Mutating a nanobody against a PqqD family chaperone

The target is a lasso peptide biosynthesis PqqD family chaperone from Pseudonocardiaceae.

Target sequence, possibly one domain of the protein: MSLELRNHVTTADADDGVALLDEISGQYWQLNGSGAQVLRLMLDGATQQDAVDLLTSRYRVTRERADEDVTLLIASLQEAGLAQ

Starting nanobody, numbered sequentially rather than by an antibody scheme: QVQLQESGGGLVQAGGSLRLSCAASGTTVRISAVGWYRQAPGKEREFVATIEAFGLSNYADSVKGRFTISRDNAKNTVYLQMNSLKPEDTAVYYCAVRKGVTDPTLYWGQGTQVTVSS

Modelled complex:
Amino acid sequence: MSLELRNHVTTADADDGVALLDEISGQYWQLNGSGAQVLRLMLDGATQQDAVDLLTSRYRVTRERADEDVTLLIASLQEAGLAQ
Amino acid sequence: QVQLQESGGGLVQAGGSLRLSCAASGTTVRISAVGWYRQAPGKEREFVATIEAFGLSNYADSVKGRFTISRDNAKNTVYLQMNSLKPEDTAVYYCAVRKGVTDPTLYWGQGTQVTVSS
Repeated sequence: MSLELRNHVTTADADDGVALLDEISGQYWQLNGSGAQVLRLMLDGATQQDAVDLLTSRYRVTRERADEDVTLLIASLQEAGLAQ
Repeated sequence: QVQLQESGGGLVQAGGSLRLSCAASGTTVRISAVGWYRQAPGKEREFVATIEAFGLSNYADSVKGRFTISRDNAKNTVYLQMNSLKPEDTAVYYCAVRKGVTDPTLYWGQGTQVTVSS
């Protein structure tokens, strides 16, 4: 299942991460560098397993922890109205 | 079961700073969103700040630029650094965590009183 941002959400590169701006509400969220990499990968059509592979290859994290974090990221973006 | 304990509240003069801590025990801290909320006397509980996976964070407009939420996973603790405090920040501050990855309902702490005098 691919991740898709809503129409009114734009992204902007930040120092070591990414900001997501809801252009309707004016609210924004920040993700750190590993979150930016995951977001970018999945917006390009990669699977959650691909994101987990990326995290375990680049960071000191277990596959179980990475899977949980990616699941939570997706759920949180959807609940905030940023993704579908 | 999750148990949440807030600390760091107290009396401080306007313009001062406090750092609140939320220590969690059980499994909730590892996978759930963690947030701070506050309730002034006679008002409804309101959102202050959240921090989630990958540092995903958001703040209420009234505290942006003054408050910073952070997490220390090694200590299973979330912090709220409150700077430039105003009398309007006076409230009981609660930490809250999600019950599960897909369950948005919250476990609430007991609360810690913050009083900002002018």

Structures and outcomes here are computed, not measured, with each effect reflecting how a structure prediction scores the interface.

The first variant, Leu56Pro, is inferior by the score to the starting design. In the nanobody's CDR2, Leu56 rests against the target's strand residues Trp29 and Leu31, but with proline the binder cannot be placed reliably. Proline has less hydrophobic reach and no backbone NH, so it may both weaken this contact and distort the loop. The starting design remains the running best.

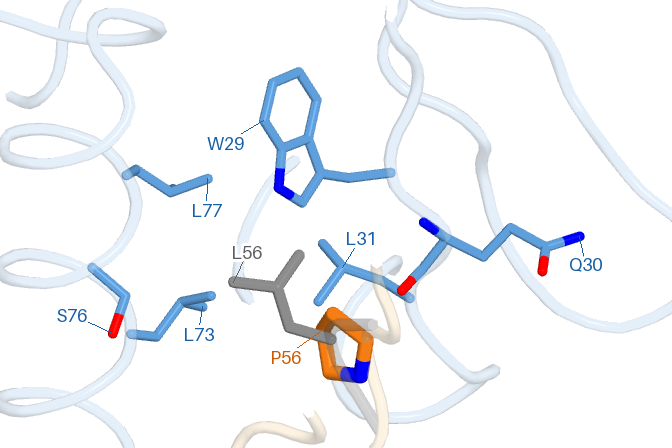
Leu56Pro near the target's Trp29 and Leu31, overlaid on the earlier pose, with the old side chain gray, the new one orange and target residues blue. Here and below, any dashes link polar atoms that lie close in one sampled model; only those that persist from model to model count as bonds in the text.

With Ile31Trp/Ala53Val/Ser57Val, the modelled interface deteriorates sharply. Beforehand, Ile31 in CDR1 has no consistent partner, Ala53 in CDR2 touches the target's Asp69, and Ser57 forms a backbone-to-backbone hydrogen bond with the target's Gln30. The variant has no dependable placement. Added bulk could crowd the interface, but no single mutation can be blamed, and none is kept.

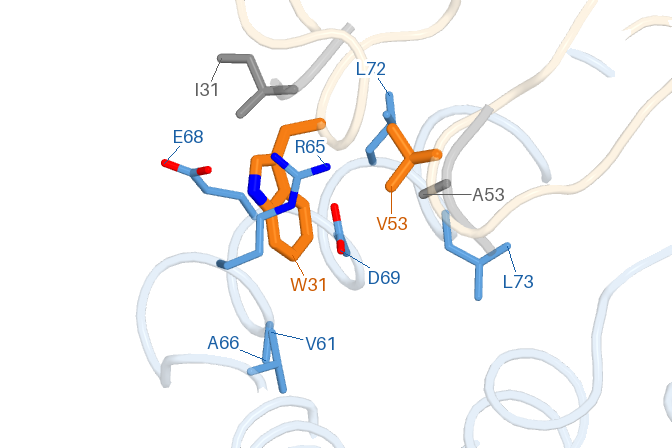
Ile31Trp and Ala53Val overlaid on the earlier pose, near the target's Arg65, Glu68, Asp69 and Leu72.

Glu52Ile improves the modelled interface. The CDR2 glutamate hydrogen-bonds to the target's Ser76, whereas isoleucine lies against both Ser76 and Leu72 on the same helix. A nonpolar side chain plausibly suits this surface better than a carboxylate, which is costly to pull out of water and sits near a helix already rich in acidic residues. This variant becomes the running best.

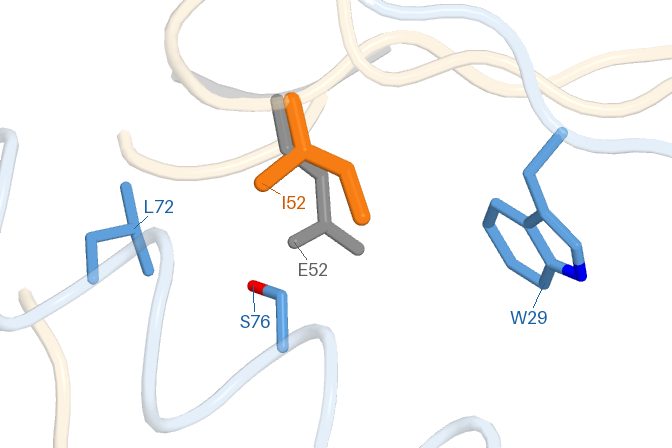
Glu52Ile with the target's Trp29, Leu72 and Ser76.

Next comes Ile31Thr/Ile52Ala/Phe54Leu, which is superior by the score. Thr31 reaches the target's Glu68 and Leu72, where isoleucine had no regular contact, while Ala52 only grazes Ser76. In CDR2, Phe54 had contacted the target's Ser34, Gly35, Val38, Leu55, Asp69, Val70 and Leu73, with backbone hydrogen bonds to Asn32. Leu54 keeps only Gly35, Val38, Asp69 and Leu73.

Neighbours shift too: the binder's Ala53 gains the target's Leu73, its Leu56 gains Ser76, and its Ser32 loses Leu72. Smaller side chains may let the loops settle differently against the helix, although the credit cannot be divided here. All three mutations enter the running best.

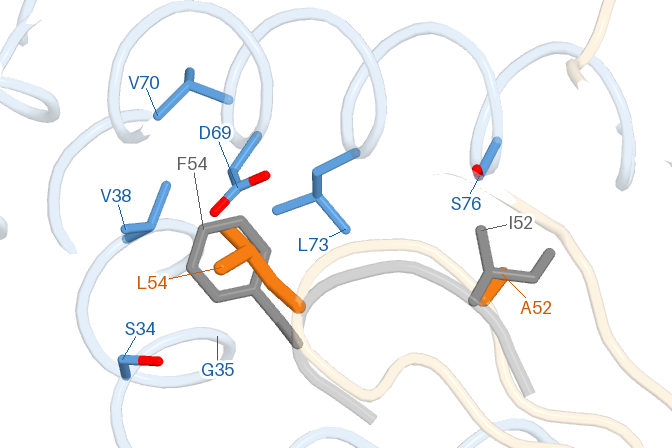
Phe54Leu and Ile52Ala with the target's Gly35, Val38, Asp69, Leu73 and Ser76.

Gly55Glu/Leu56Gly/Ser57Phe proves far inferior by the score. In the running best, Gly55 brushes the target's Gln30 and Leu31, Leu56 bridges Trp29 and Leu31 on the strand and Ser76 and Leu77 on the helix, and Ser57 pairs with the backbone of Gln30. The variant yields no trustworthy arrangement. Losing the leucine side chain and altering both its neighbours could each contribute, and the set is discarded.

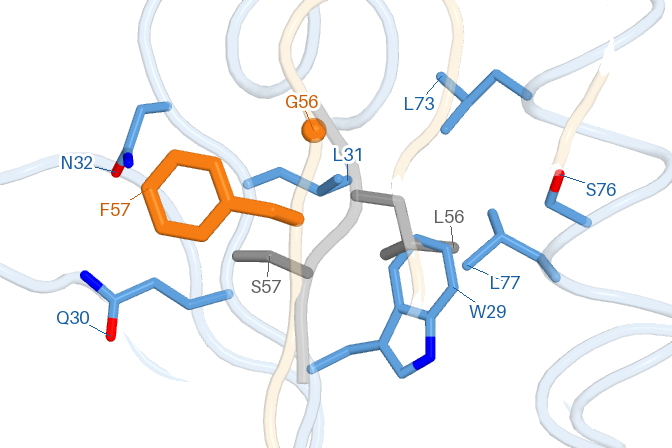
Leu56Gly and Ser57Phe near the target's Trp29, Gln30, Leu31 and Leu77.

The modelled interface improves with Tyr59His/Val101Leu/Leu106Arg. In CDR3, Val101 lies against the target's Ala75 and Glu79, while Leu101 lies against Ala75 and Ser76. His59 loses the tyrosine's faint contact with the target's Gln30, and position 106 has no persistent partner before or after. Leucine may fit the helix better, and arginine may complement an acidic target from a distance, but the contacts do not settle the cause. All three are carried forward.

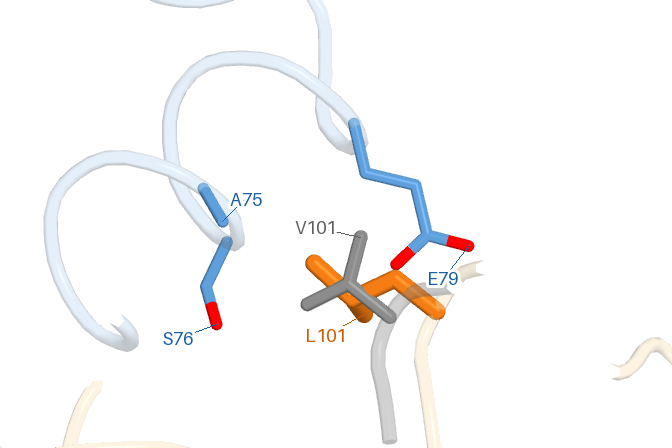
Val101Leu with the target's Ala75, Ser76 and Glu79.

Thr31Val/Leu56Pro/Asn58Val makes the modelled interface deteriorate greatly. It alters the threonine that meets the target's Glu68 and Leu72, the bridging leucine, and the CDR2 asparagine that lies against Trp29 and hydrogen-bonds to the backbone of Tyr28. The resulting placement is too uncertain to interpret. Proline at 56 was unfavourable alone and is a reasonable suspect, though the valines may add to the loss. The running best stands.

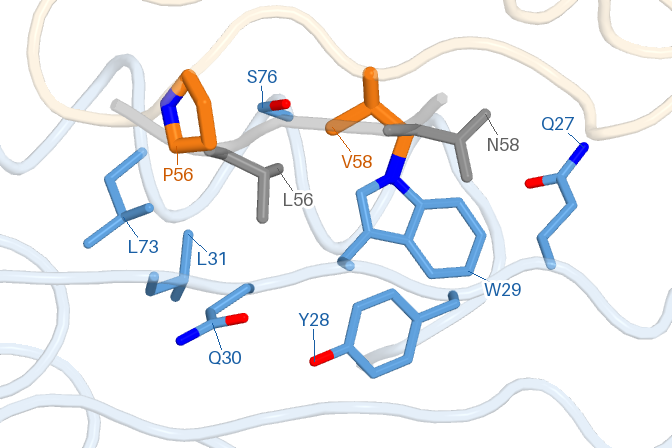
Leu56Pro and Asn58Val near the target's Tyr28, Trp29 and Leu31.

For Arg30Asn/Leu54Arg/Ser57Thr, the score is far inferior. Arg30 in CDR1 forms salt bridges with the target's Glu68 and Asp69, despite also lying against the like-charged Arg65. Asparagine cannot supply that charge, arginine at 54 brings a charge to the largely nonpolar site by Val38 and Leu73, and threonine adds branching at the backbone-paired position 57. Any of these might explain why no reliable complex emerges, and none is retained.

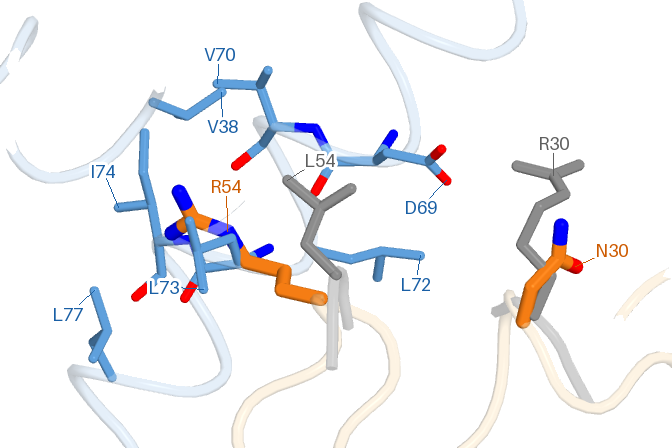
Leu54Arg and Arg30Asn overlaid on the earlier pose, near the target's Val38, Asp69 and Leu73.

Thr50Ile/Asn58Leu/Leu101Val leaves the score essentially unchanged. Ile50 in CDR2 rests on the target's Trp29, which threonine only skimmed. Leu58 gives up the hydrogen bond to Tyr28 but lies along Gln27, Tyr28 and Trp29. Val101 trades Ala75 and Ser76 for Trp29, Glu79 and Ala80, with a backbone hydrogen bond to Glu79. Gains and losses may cancel, and the Asn58 hydrogen bond appears dispensable in this combination. The running best is not replaced.

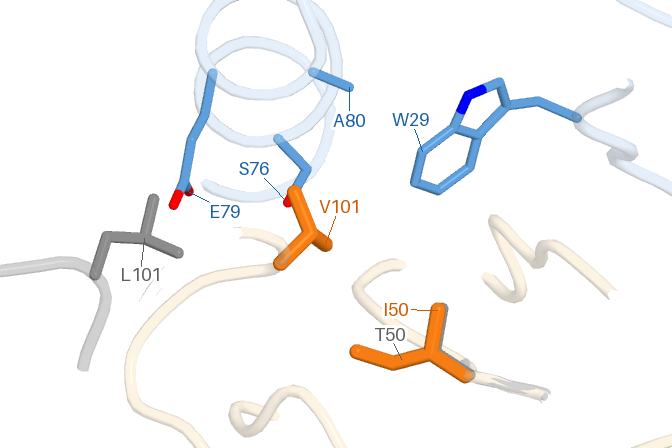
Leu101Val and Thr50Ile with the target's Trp29, Ser76, Glu79 and Ala80, the old binder overlaid on the new pose.

The single mutation Leu54Ile is far inferior by the score. Leucine sits among the target's Gly35, Val38, Asp69 and Leu73, but with its isomer the prediction finds no convincing placement. The two side chains match in size and nearly in hydrophobicity, so shape is the likely cause: isoleucine branches next to the backbone, where it may clash or restrict the loop. Leu54 stays.

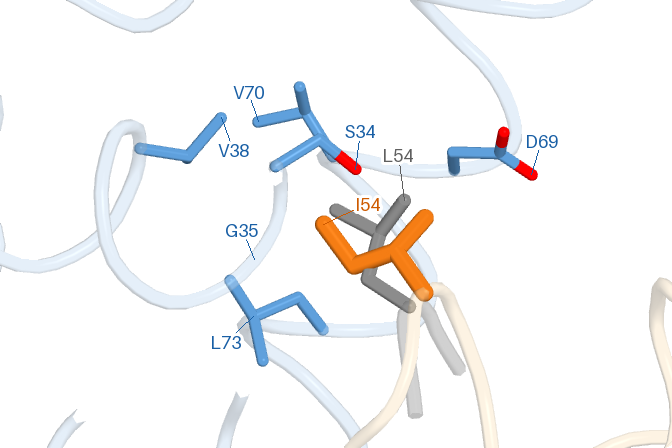
Leu54Ile near the target's Gly35, Val38, Asp69 and Leu73.

Under Arg30Tyr/Ser57Leu/Leu101Tyr, the modelled interface deteriorates severely. Tyrosine at 30 cannot form the salt bridges to the target's Glu68 and Asp69, and larger side chains arrive both beside Gln30 on the strand and against Ala75 and Ser76 on the helix. The variant's placement is unreliable, so its contacts cannot be read. Lost charge pairing is one possible cause among several, and the set is dropped.

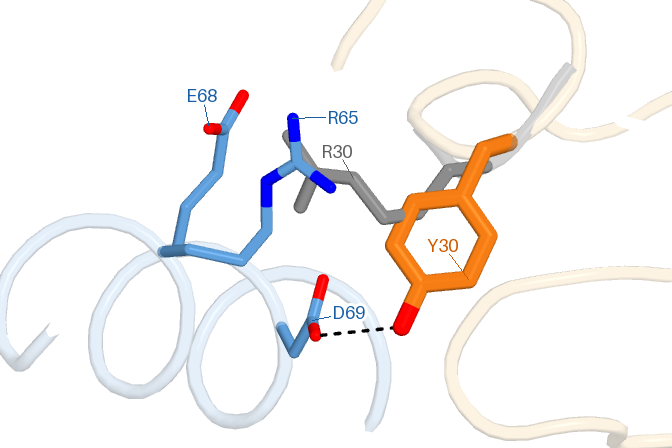
Arg30Tyr near the target's Arg65, Glu68 and Asp69.

Thr102Lys scores about level with the running best. Neither side chain at this CDR3 position makes a lasting contact with the target, which probably explains the indifference. Adding a positive charge here does not by itself help against this acidic protein, and threonine is kept.

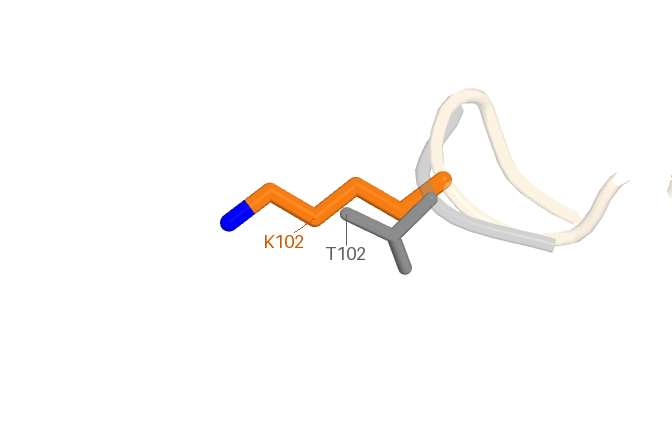
Thr102Lys, with no target residue close enough to be drawn.

The reversion Leu54Phe is inferior by the score. Phenylalanine regains the backbone hydrogen bonds to the target's Asn32 and adds the target's Ser34, Leu55 and Val70 to the residues leucine touches. More extensive contact therefore need not mean stronger predicted binding; perhaps the ring holds the rest of the loop in a less favourable position. This comparison isolates a preference for leucine in the current background, and the running best keeps it.

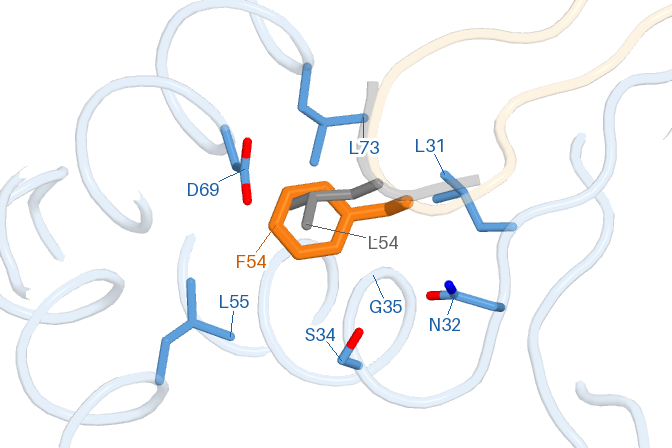
Leu54Phe with the target's Asn32, Ser34, Gly35, Leu55, Asp69 and Leu73.

With Ser57Tyr/Asn58His/Leu101Trp, the modelled interface deteriorates. Tyr57 preserves the backbone pairing with the target's Gln30 and adds another hydrogen bond and side-chain contact to it. His58 keeps the bond to Tyr28 and the contact with Trp29, and also reaches Gln27. Trp101 retains Ala75 but loses Ser76. These mostly preserved contacts do not readily explain the decline, though they show that the strand pairing can survive a large residue at 57. The variant is set aside.

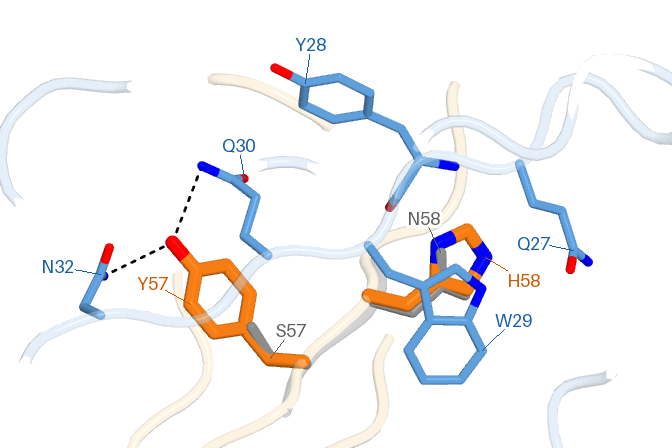
Ser57Tyr and Asn58His with the target's Gln27, Tyr28, Trp29 and Gln30.

Ala53Lys comes out far inferior by the score. In the running best, the alanine's methyl group nestles against the target's Leu72 and Leu73; with lysine, the binder has no well-defined placement. Although acidic target residues lie nearby, the immediate surroundings are nonpolar and probably too tight for a long, charged side chain. Alanine remains.

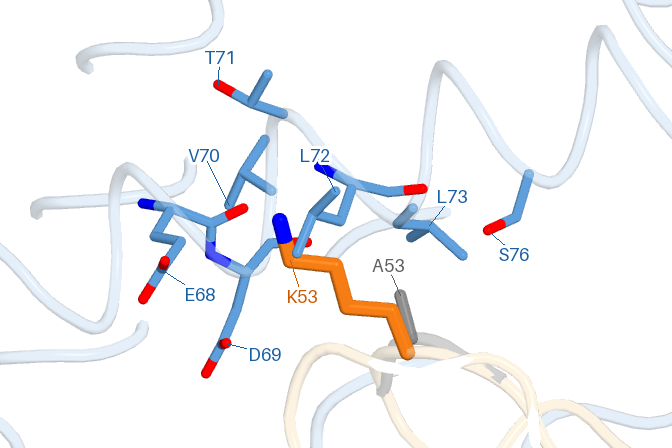
Ala53Lys overlaid on the earlier pose, near the target's Asp69, Leu72 and Leu73.

Gly55Leu causes the modelled interface to deteriorate steeply. The glycine makes only glancing contact with the target's Gln30 and Leu31, yet replacing it leaves the complex without a credible arrangement. Glycine may permit a backbone turn that positions the binder's Leu54 and Leu56, or there may simply be no room for a side chain. Either reading also fits the earlier variant containing Gly55Glu. Glycine is retained.

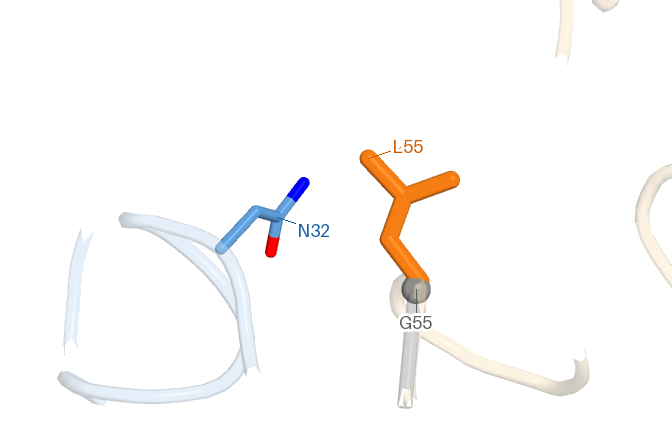
Gly55Leu near the target's Asn32.

Leu56Ile is far inferior by the score. Isoleucine still meets the target's Trp29, Leu31 and Leu77, and exchanges Ser76 for Leu73, a modest change that hardly accounts for so large a loss. Branching beside the backbone may disturb the loop or its pairing with the target strand. Together with the proline and glycine variants, this suggests that the site favours leucine's particular shape, and the mutation is not adopted.

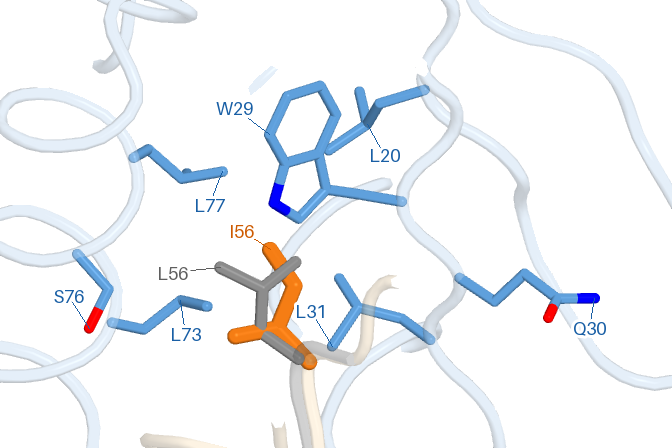
Leu56Ile with the target's Trp29, Leu31, Leu73 and Leu77.

The best design overall is the one reached with Tyr59His/Val101Leu/Leu106Arg. Relative to the start it carries Ile31Thr/Glu52Ala/Phe54Leu/Tyr59His/Val101Leu/Leu106Arg and is far superior by the score, although its interface is predicted with only moderate confidence.

Final sequence: QVQLQESGGGLVQAGGSLRLSCAASGTTVRTSAVGWYRQAPGKEREFVATIAALGLSNHADSVKGRFTISRDNAKNTVYLQMNSLKPEDTAVYYCAVRKGLTDPTRYWGQGTQVTVSS

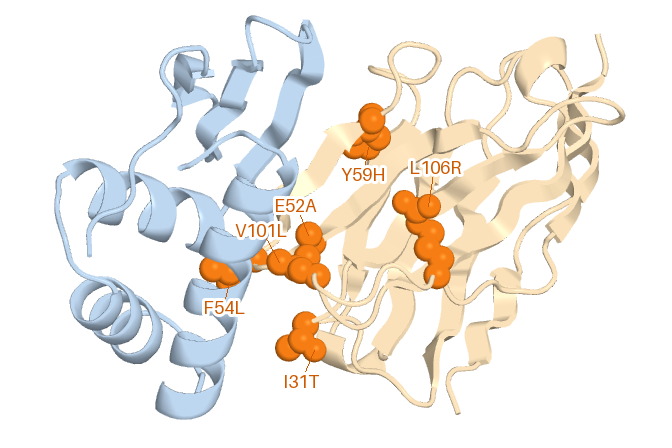
The whole final complex, with the target pale blue, the binder pale orange and side chains that differ from the start as orange spheres.

Against this target, the predictions favour a closely fitted CDR2 lying between the helices and the strand. Its core is a small Ala53 against the target's Leu72 and Leu73, Leu54 by Gly35, Val38 and Leu73, a glycine at 55, and Leu56 spanning Trp29, Leu31, Ser76 and Leu77. Ser57 pairs with the target's Gln30 backbone, and Asn58 bonds to that of Tyr28. Every variant replacing Ser57 fares worse, but always alongside other mutations, so the need for serine itself is unproven.

Around that core, the favoured design meets the target's acidic helix with Arg30 at Glu68 and Asp69 and Arg98 at Glu79, while Thr31 and Leu101 lie along the same helix, though none of these is tested alone. Position 52 does better uncharged, and 101 appears to accept leucine or valine, whereas its aromatic replacements occur only in inferior variants. The predictions argue most clearly against a long, charged residue at 53, a bulky side chain at 55, isoleucine at 54 or 56, and proline at 56, and they prefer leucine to phenylalanine at 54 even though the ring touches more of the target.